# Reshaping a nanobody against lipoprotein YfgL

The starting design is a 126-residue nanobody (VHH) that meets its target mainly through CDR2 and CDR3, with help from CDR1 and the framework. The target is lipoprotein YfgL from Enterobacteriaceae, possibly just one domain of it. The structures are predictions, and the binding outcomes are computed from their interfaces rather than measured.

Target: MLTAPALYNGSLVVGDSEGYLHWINPEDGRFVAQQKVDSSGFLTEPVVADGKLLIQAKDGTVYAITR

Starting nanobody: QVQLVESGGGLVQPGGSLRLSCAASGSISSINMRGWYRQAPGKQRELVAHITNSGRTNYADSVKGRFTISRDNAKNTVYLQMNSLKPEDTAVYYCNELALSGRDYGGRYYDVYLSWGQGTQVTVSS

Here is the predicted structure of the unmutated complex.
């Protein structure tokens, strides 16, 4: 299961139910990075604020990520 | 796979407006991003705007404040409202869709499908 996507610094970002963030180049569809962030998983759409990507895990933890 | 058809291009005077449409048909993924790109003669294709299935938007700096991307999910159509057009906006405009589907297990997690339209010409000339 994937979250709704967000755009951050030119990349499409989706989270999954296993706690990965998937970073995708929107022009060619290639994965740029796949990053394990959390062990509880993501269901909530990532949000961009203050130049950071914010995403909340199922356990309530909020991550602020820059790239 | 989805088929995309652009419409609404044409000839317009500087300062004018056009509204482009991009209708999608075929298989539809709930996780997608739709976008508009443009390519002028002798130049590389460049991003104009993106919109996600949740409605979040992003714009190239050169069009911010003049262009607006929107979507109508009931019609499966994305629009680009272009205001205050300039000669440098002259290009073939393409829409695209990047869609994700996949599995929650190990190995390959997700498939990415990228589809492009055939393009519509926009010409801004005095």
């Amino acid at each position: 299961m994937l979250t709704a996507p967000a755009l951050y610094n030119g990349s499409l970002v989706v989270g999954d139910s296993e706690g990965y963030l998937h970073w995708i180049n929107p022009e060619d569809g290639r994965f740029v990075a796949q990053q394990k962030v959390d062990s509880s998983g993501f269901l909530t759409e990532p949000v961009v604020a203050d130049g950071k990507l914010l995403i909340q895990a199922k356990d309530g933890t909020v991550y602020a990520i820059t790239r | 796979q989805v088929q995309l058809v652009e419409s609404g291009g044409g000839l317009v005077q500087p300062g004018g407006s056009l509204r482009l449409s991009c209708a999608a048909s075929g298989s539809i993924s709930s996780i997608n991003m739709r976008g508009w790109y443009r390519q002028a003669p002798g130049k590389q294709r460049e991003l104009v705007a993106h919109i996600t299935n949740s409605g979040r938007t992003n714009y190239a700096d050169s069009v911010k404040g003049r262009f607006t991307i929107s979507r109508d999910n009931a019609k499966n159509t994305v629009y680009l409202q272009m205001n205050s057009l300039k000669p440098e906006d002259t290009a073939v405009y393409y829409c695209n869709e990047l869609a994700l589907s996949g599995r929650d297990y190990g190995g390959r997690y997700y498939d990415v499908y990228l589809s492009w339209g055939q393009g519509t010409q926009v010409t801004v000339s005095s």

Numbering runs sequentially along each chain, not by an antibody scheme. The binder's CDR3 covers a largely hydrophobic patch around target Leu2, Ile24, Pro26 and Phe31, while CDR2 lies against target Pro5, Leu7 and Glu45. In CDR1, Met33 touches target Leu7, Leu12 and Pro26, and framework Tyr37 rests on target Glu27. Each trial is compared with the baseline, the best design so far.

## Trial 1: R56K/L114K

Binder Arg56, in CDR2, lies along target Glu45 and forms a salt bridge with it, while Leu114, in CDR3, rests on target Asp28. When both become lysine, predicted binding gets worse.

The variant has no reliable pose. Although both lysines would face acidic residues, matching charges is apparently not enough.

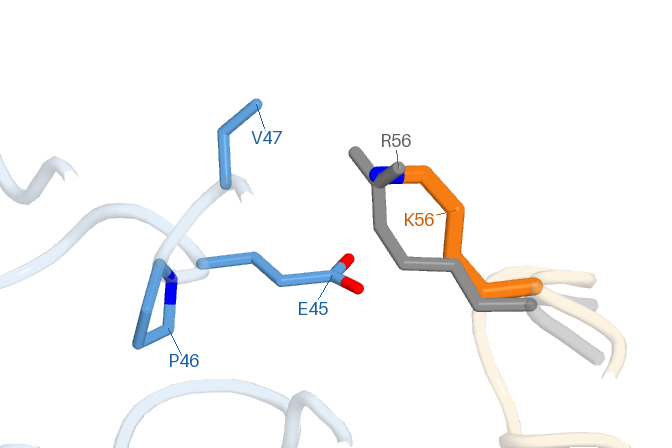
R56K near target Glu45, Pro46 and Val47, with the old side chain gray, the new one orange and target residues blue. Throughout, dashed lines are the polar contacts of just the one model drawn; the text follows the consensus of the predictions, so the two can differ.

## Trial 2: L100P/Y105H

In CDR3, Leu100 contacts target Leu2 and Ile24, and Tyr105 only grazes target Glu18. For predicted binding, L100P/Y105H is detrimental.

No dependable complex emerges. Proline shortens a hydrophobic contact and constrains the backbone, making it the likelier cause, though the changes are not separated.

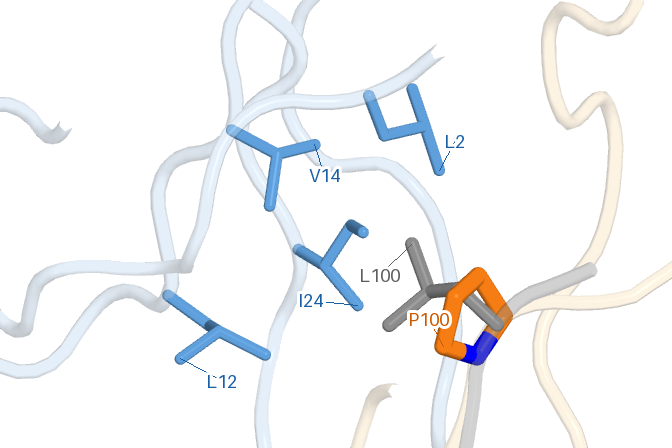
L100P, laid onto the earlier pose, near target Leu2, Leu12, Val14 and Ile24.

## Trial 3: L98H/L100T

Here two CDR3 leucines change: Leu98, against target Ile24 and Pro26, and Leu100, against target Leu2 and Ile24. Modelled binding is diminished.

The binder's placement becomes uncertain. Histidine and threonine bring polar groups to a greasy surface, where they would probably shed water without finding hydrogen-bond partners.

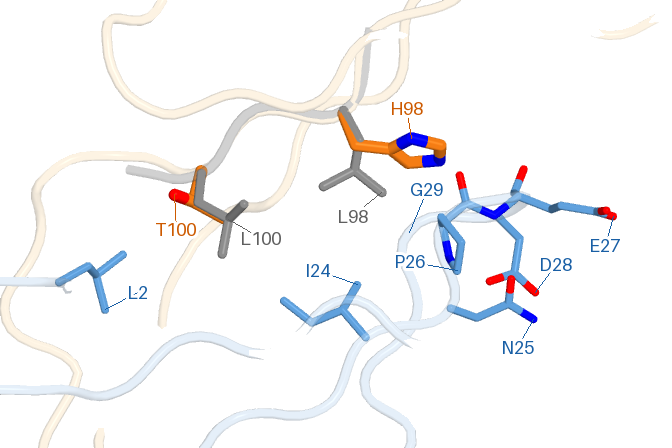
L98H/L100T, laid onto the earlier pose, near target Leu2, Ile24 and Pro26.

## Trial 4: L98S/L114S

Serine replaces both Leu98, on target Ile24 and Pro26, and Leu114, on target Asp28. The nanobody is predicted to bind worse.

There is no trustworthy pose to inspect, but serine is probably too small and polar to cover the surface these leucines bury.

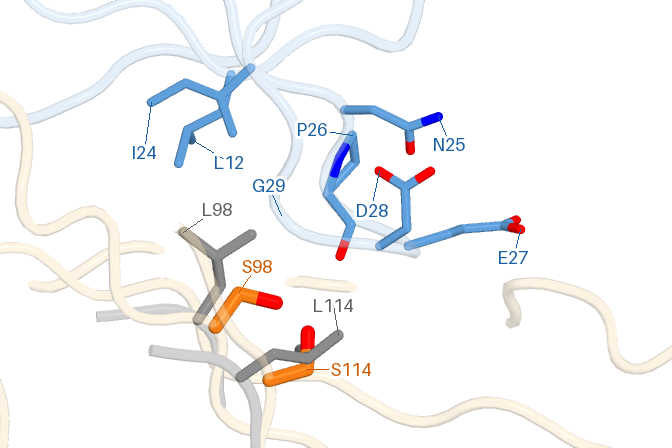
L98S/L114S, laid onto the earlier pose, near target Ile24, Pro26 and Asp28.

## Trial 5: L100I/D104Y

Leu100, against target Leu2 and Ile24, becomes its isomer. Asp104, a CDR3 residue hydrogen-bonded to target Ser17 and the backbone of target Met1, becomes tyrosine. The pair weakens predicted affinity.

The pose is unresolved. Isoleucine branches closer to the backbone and may fit differently, while tyrosine is unlikely to reproduce the aspartate's short-range bonds. Either could matter.

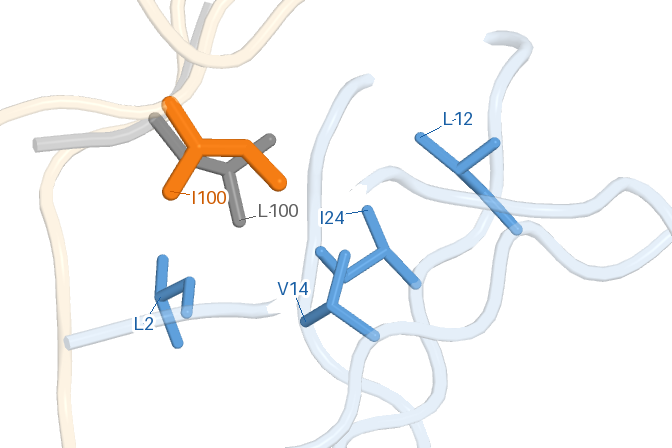
L100I near target Leu2, Leu12, Val14 and Ile24.

## Trial 6: T52F/R56Y

In CDR2, Thr52 sits on target Pro5, and Arg56 pairs with target Glu45. With aromatic residues at both positions, binding is expected to be reduced.

No convincing arrangement is found. Tyrosine cannot make the salt bridge, and phenylalanine may be too bulky beside the target's proline.

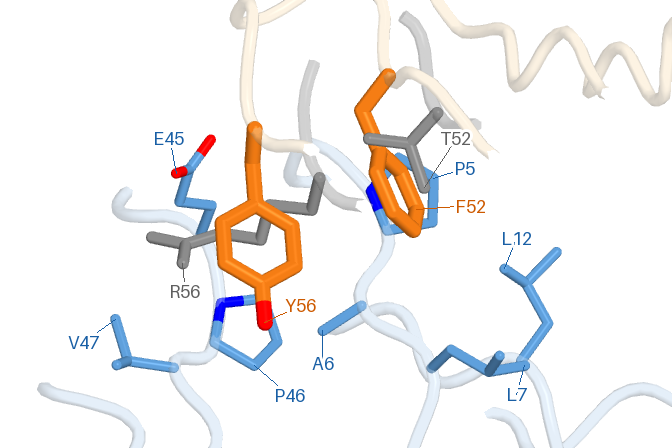
T52F/R56Y near target Pro5, Leu7 and Glu45.

## Trial 7: S54D/V112I

Ser54, in CDR2, hydrogen-bonds to target Glu45, and Val112, in CDR3, lies against target Gly29 and Phe31. With S54D/V112I, predicted binding gets worse.

The docking is uncertain, so the starting design remains the baseline. Aspartate would probably repel target Glu45, though the larger isoleucine could also crowd its site.

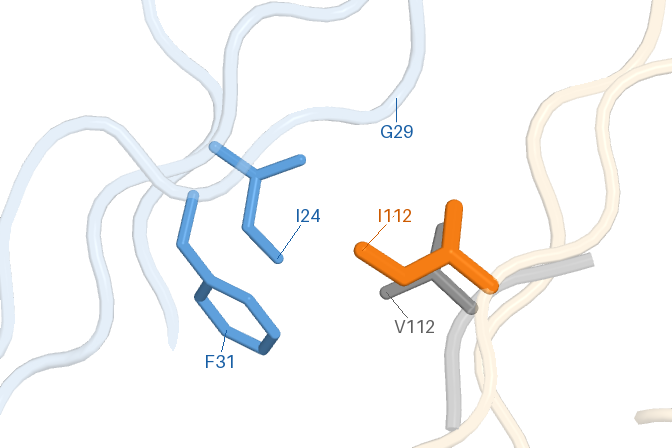
V112I near target Ile24, Gly29 and Phe31.

## Trial 8: R108K/Y110F

In CDR3, Arg108 has no steady partner, while Tyr110 contacts target Leu2 and His22 and hydrogen-bonds to target Asp16. For predicted binding, R108K/Y110F is beneficial, and it becomes the baseline.

Lys108 lies against target Tyr20 and hydrogen-bonds to it. Phe110 gives up the bond to Asp16 but adds target Ile24 and Phe31 to its contacts, and binder Leu100 now reaches target Val14. Without its hydroxyl, the ring may settle better into the hydrophobic patch, although this trial cannot divide the credit.

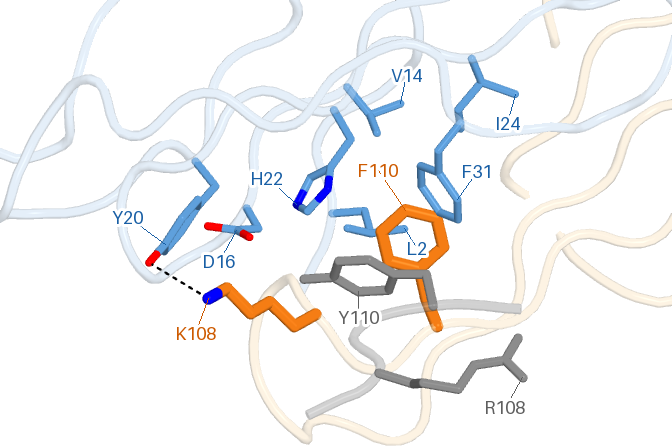
R108K/Y110F near target Leu2, Asp16, Tyr20, His22, Ile24 and Phe31.

## Trial 9: L98S

Here L98S is examined alone, in a baseline where Leu98 rests on target Pro26. Modelled binding is greatly diminished.

This one change is enough to leave no reliable pose. The leucine's hydrophobic bulk probably anchors the base of CDR3 on the target.

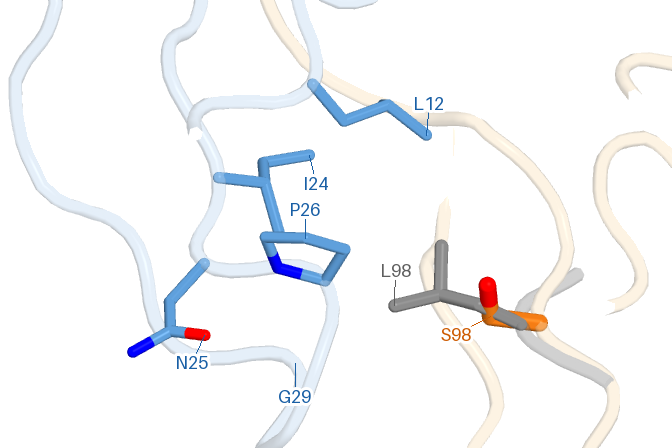
L98S, laid onto the earlier pose, near target Leu12, Ile24 and Pro26.

## Trial 10: L98F/L114M

Leu98, on target Pro26, and Leu114, on target Asp28, are exchanged for other hydrophobic residues. The nanobody is predicted to bind worse.

Its position is poorly defined. Shape seems to matter as well as greasiness: the rigid ring may not fit, or the flexible methionine may pack less well.

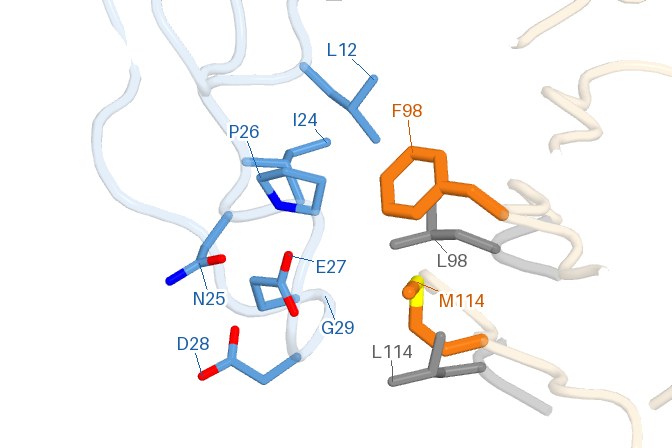
L98F/L114M near target Ile24, Pro26 and Asp28.

## Trial 11: R56I/N58V

Two CDR2 residues become branched hydrophobes: Arg56, which pairs with target Glu45, and Asn58, which touches target Leu7. The changes weaken predicted affinity.

Val58 keeps the Leu7 contact, but Ile56 only brushes target Pro5 and Glu45, and binder Lys108 loses its packing against target Tyr20. The missing salt bridge is a plausible cause, though the arginine's length and shape may count too, since lysine also appears in a weaker pair.

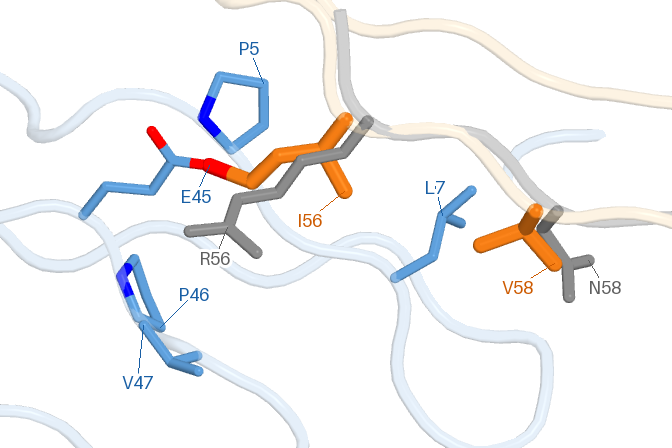
R56I/N58V near target Pro5, Leu7 and Glu45.

## Trial 12: H50V/S54N

In CDR2, His50 touches target Leu7 and Pro26, and Ser54 hydrogen-bonds to target Glu45. With H50V/S54N applied, binding is expected to be enhanced, and both changes join the baseline.

Val50 keeps only the Leu7 contact, while Asn54 both bonds to Glu45 and packs against it. Binder Lys108 no longer packs against target Tyr20. Valine may suit the target leucine better, and a neutral amide may suit the carboxylate, but neither change is tested alone.

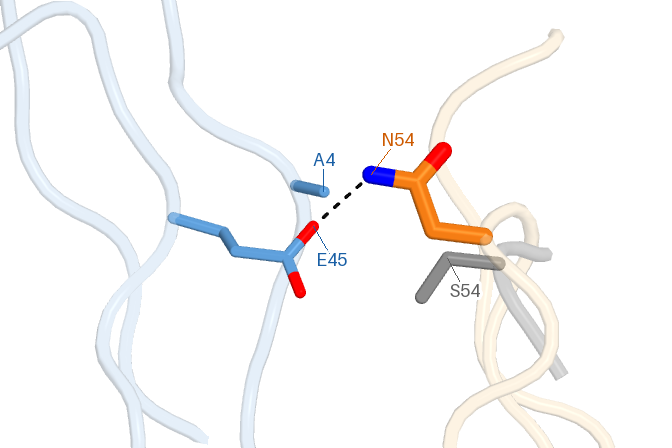
S54N near target Ala4 and Glu45.

## Trial 13: L100F/G106K

In CDR3, Leu100 now contacts target Leu2 and Val14, and Gly106 skims target Asp16, Glu18 and Gln34. With L100F/G106K, predicted binding gets much worse.

Phe100 touches target Pro5, Leu12, Val14 and Ile24 but leaves Leu2, and Lys106 hardly reaches Glu18. Binder Met33 loses target Leu7 and Pro26, and framework Trp116 stops packing against target Glu27. The ring may wedge the surfaces apart despite its wider contacts, or the loop may need glycine's flexibility.

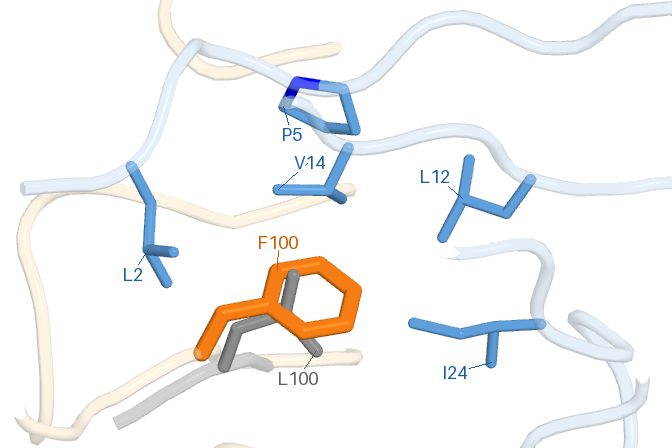
L100F near target Leu2, Pro5, Leu12, Val14 and Ile24.

## Trial 14: T52N

Thr52 rests on target Pro5 without making a hydrogen bond to the target. For predicted binding, T52N is beneficial, and it is carried forward.

Asn52 keeps that packing and hydrogen-bonds to both the Pro5 backbone and Glu45. Binder Met33 shifts from target Leu7 and Pro26 to Pro5 and Ala6, and Lys108 settles back against target Tyr20. The amide probably helps by satisfying polar groups that threonine does not engage.

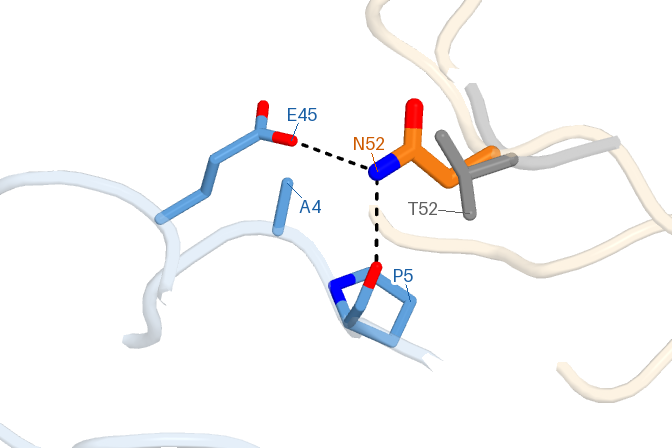
T52N near target Ala4, Pro5 and Glu45.

## Trial 15: K108R

Here Lys108, lying against target Tyr20, reverts to arginine. Modelled binding is essentially unaffected, so the baseline keeps lysine.

Arg108 retains the packing, hydrogen-bonds to Tyr20 and forms a salt bridge with target Glu18. Binder Tyr105 and Gly106 also gain backbone hydrogen bonds to target Met1 and Ser17, respectively. These contacts do not explain the unchanged outcome. The tolerance suggests that Y110F drives the gain in trial 8, though the background now differs.

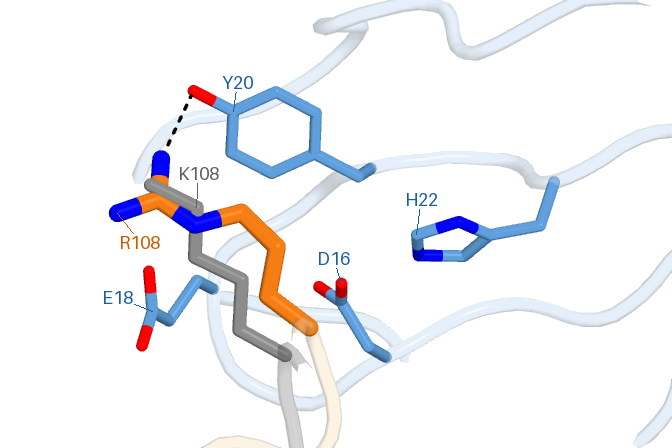
K108R near target Asp16, Glu18, Tyr20 and His22.

## Trial 16: N52V

Valine replaces Asn52, which packs against target Pro5 and bonds to its backbone and to Glu45. The nanobody is predicted to bind far worse.

Val52 keeps only the packing. Binder Met33 returns to target Pro26 from Pro5 and Ala6, Lys108 stops packing against target Tyr20, and the Gly107 backbone gains a bond to target Asp16. Valine resembles threonine in shape and likewise makes no hydrogen bond here, supporting the inference that the amide's bonds matter.

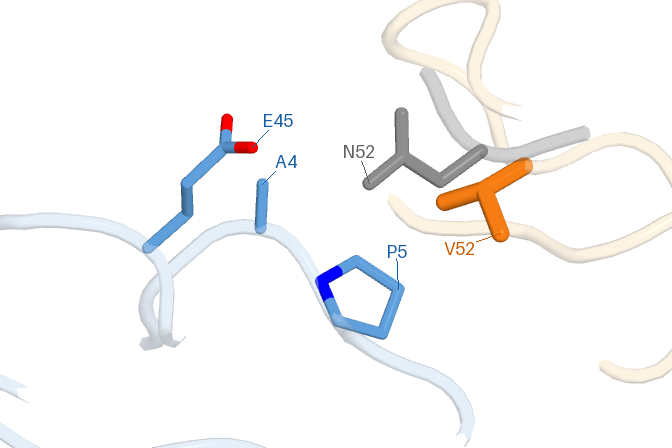
N52V near target Ala4, Pro5 and Glu45.

## Trial 17: R56L/V112A

Arg56 pairs with target Glu45, and Val112 lies against target Gly29 and Phe31. R56L/V112A sharply weakens predicted affinity.

No credible pose remains. Leucine removes the charge and alanine trims a hydrophobic contact, so both CDR2 and CDR3 may lose their hold.

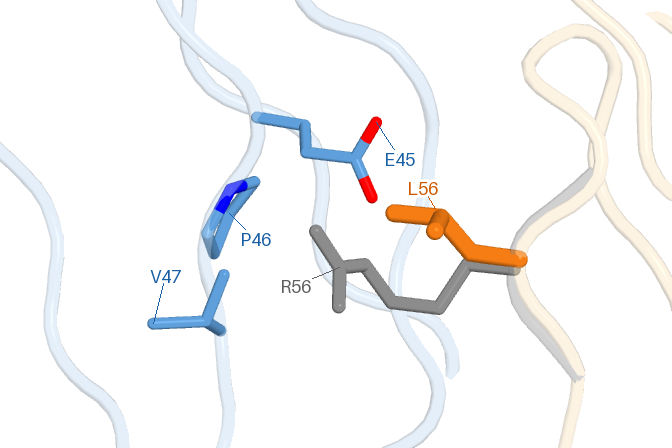
R56L, laid onto the earlier pose, near target Glu45, Pro46 and Val47.

## The resulting design

The best design comes from trial 14 and carries H50V/T52N/S54N/R108K/Y110F. It has a confidently modelled interface and is predicted to bind far better than the start.

Its sequence: QVQLVESGGGLVQPGGSLRLSCAASGSISSINMRGWYRQAPGKQRELVAVINNNGRTNYADSVKGRFTISRDNAKNTVYLQMNSLKPEDTAVYYCNELALSGRDYGGKYFDVYLSWGQGTQVTVSS

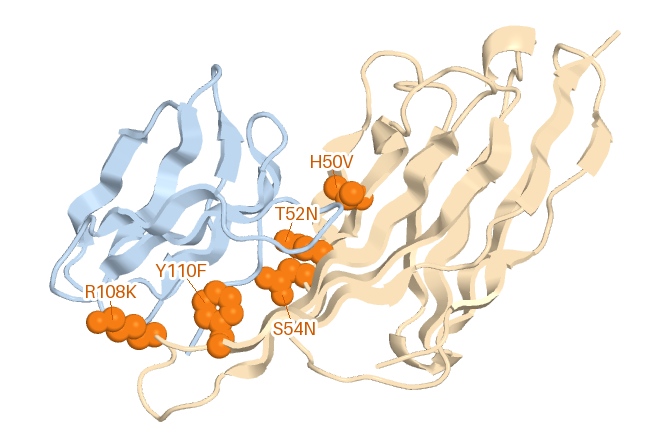
The final complex, with the target pale blue, the binder pale orange and the side chains that differ from the start as orange spheres.

## What the target wants

The predictions favor well-fitted hydrophobic side chains in CDR3: Leu98 on target Leu12 and Pro26, Leu100 on Leu2 and Val14, Phe110 among Leu2, His22, Ile24 and Phe31, and Val112 on Gly29 and Phe31. Binder Leu114 and Trp116 cover target Asp28 and Glu27, while Val50 meets target Leu7.

Around target Glu45, they favor hydrogen-bond donors and a positive charge, supplied by binder Asn52, Asn54 and Arg56. Binder position 108 accepts lysine or arginine about equally.

The clearest things to avoid in the binder, each tested alone, are serine at 98 and valine at 52. Paired changes also argue, less firmly, against replacing Arg56, putting an acid at 54, or reshaping the side chains at 98, 100, 112 and 114. Extra contacts alone do not guarantee better predicted binding.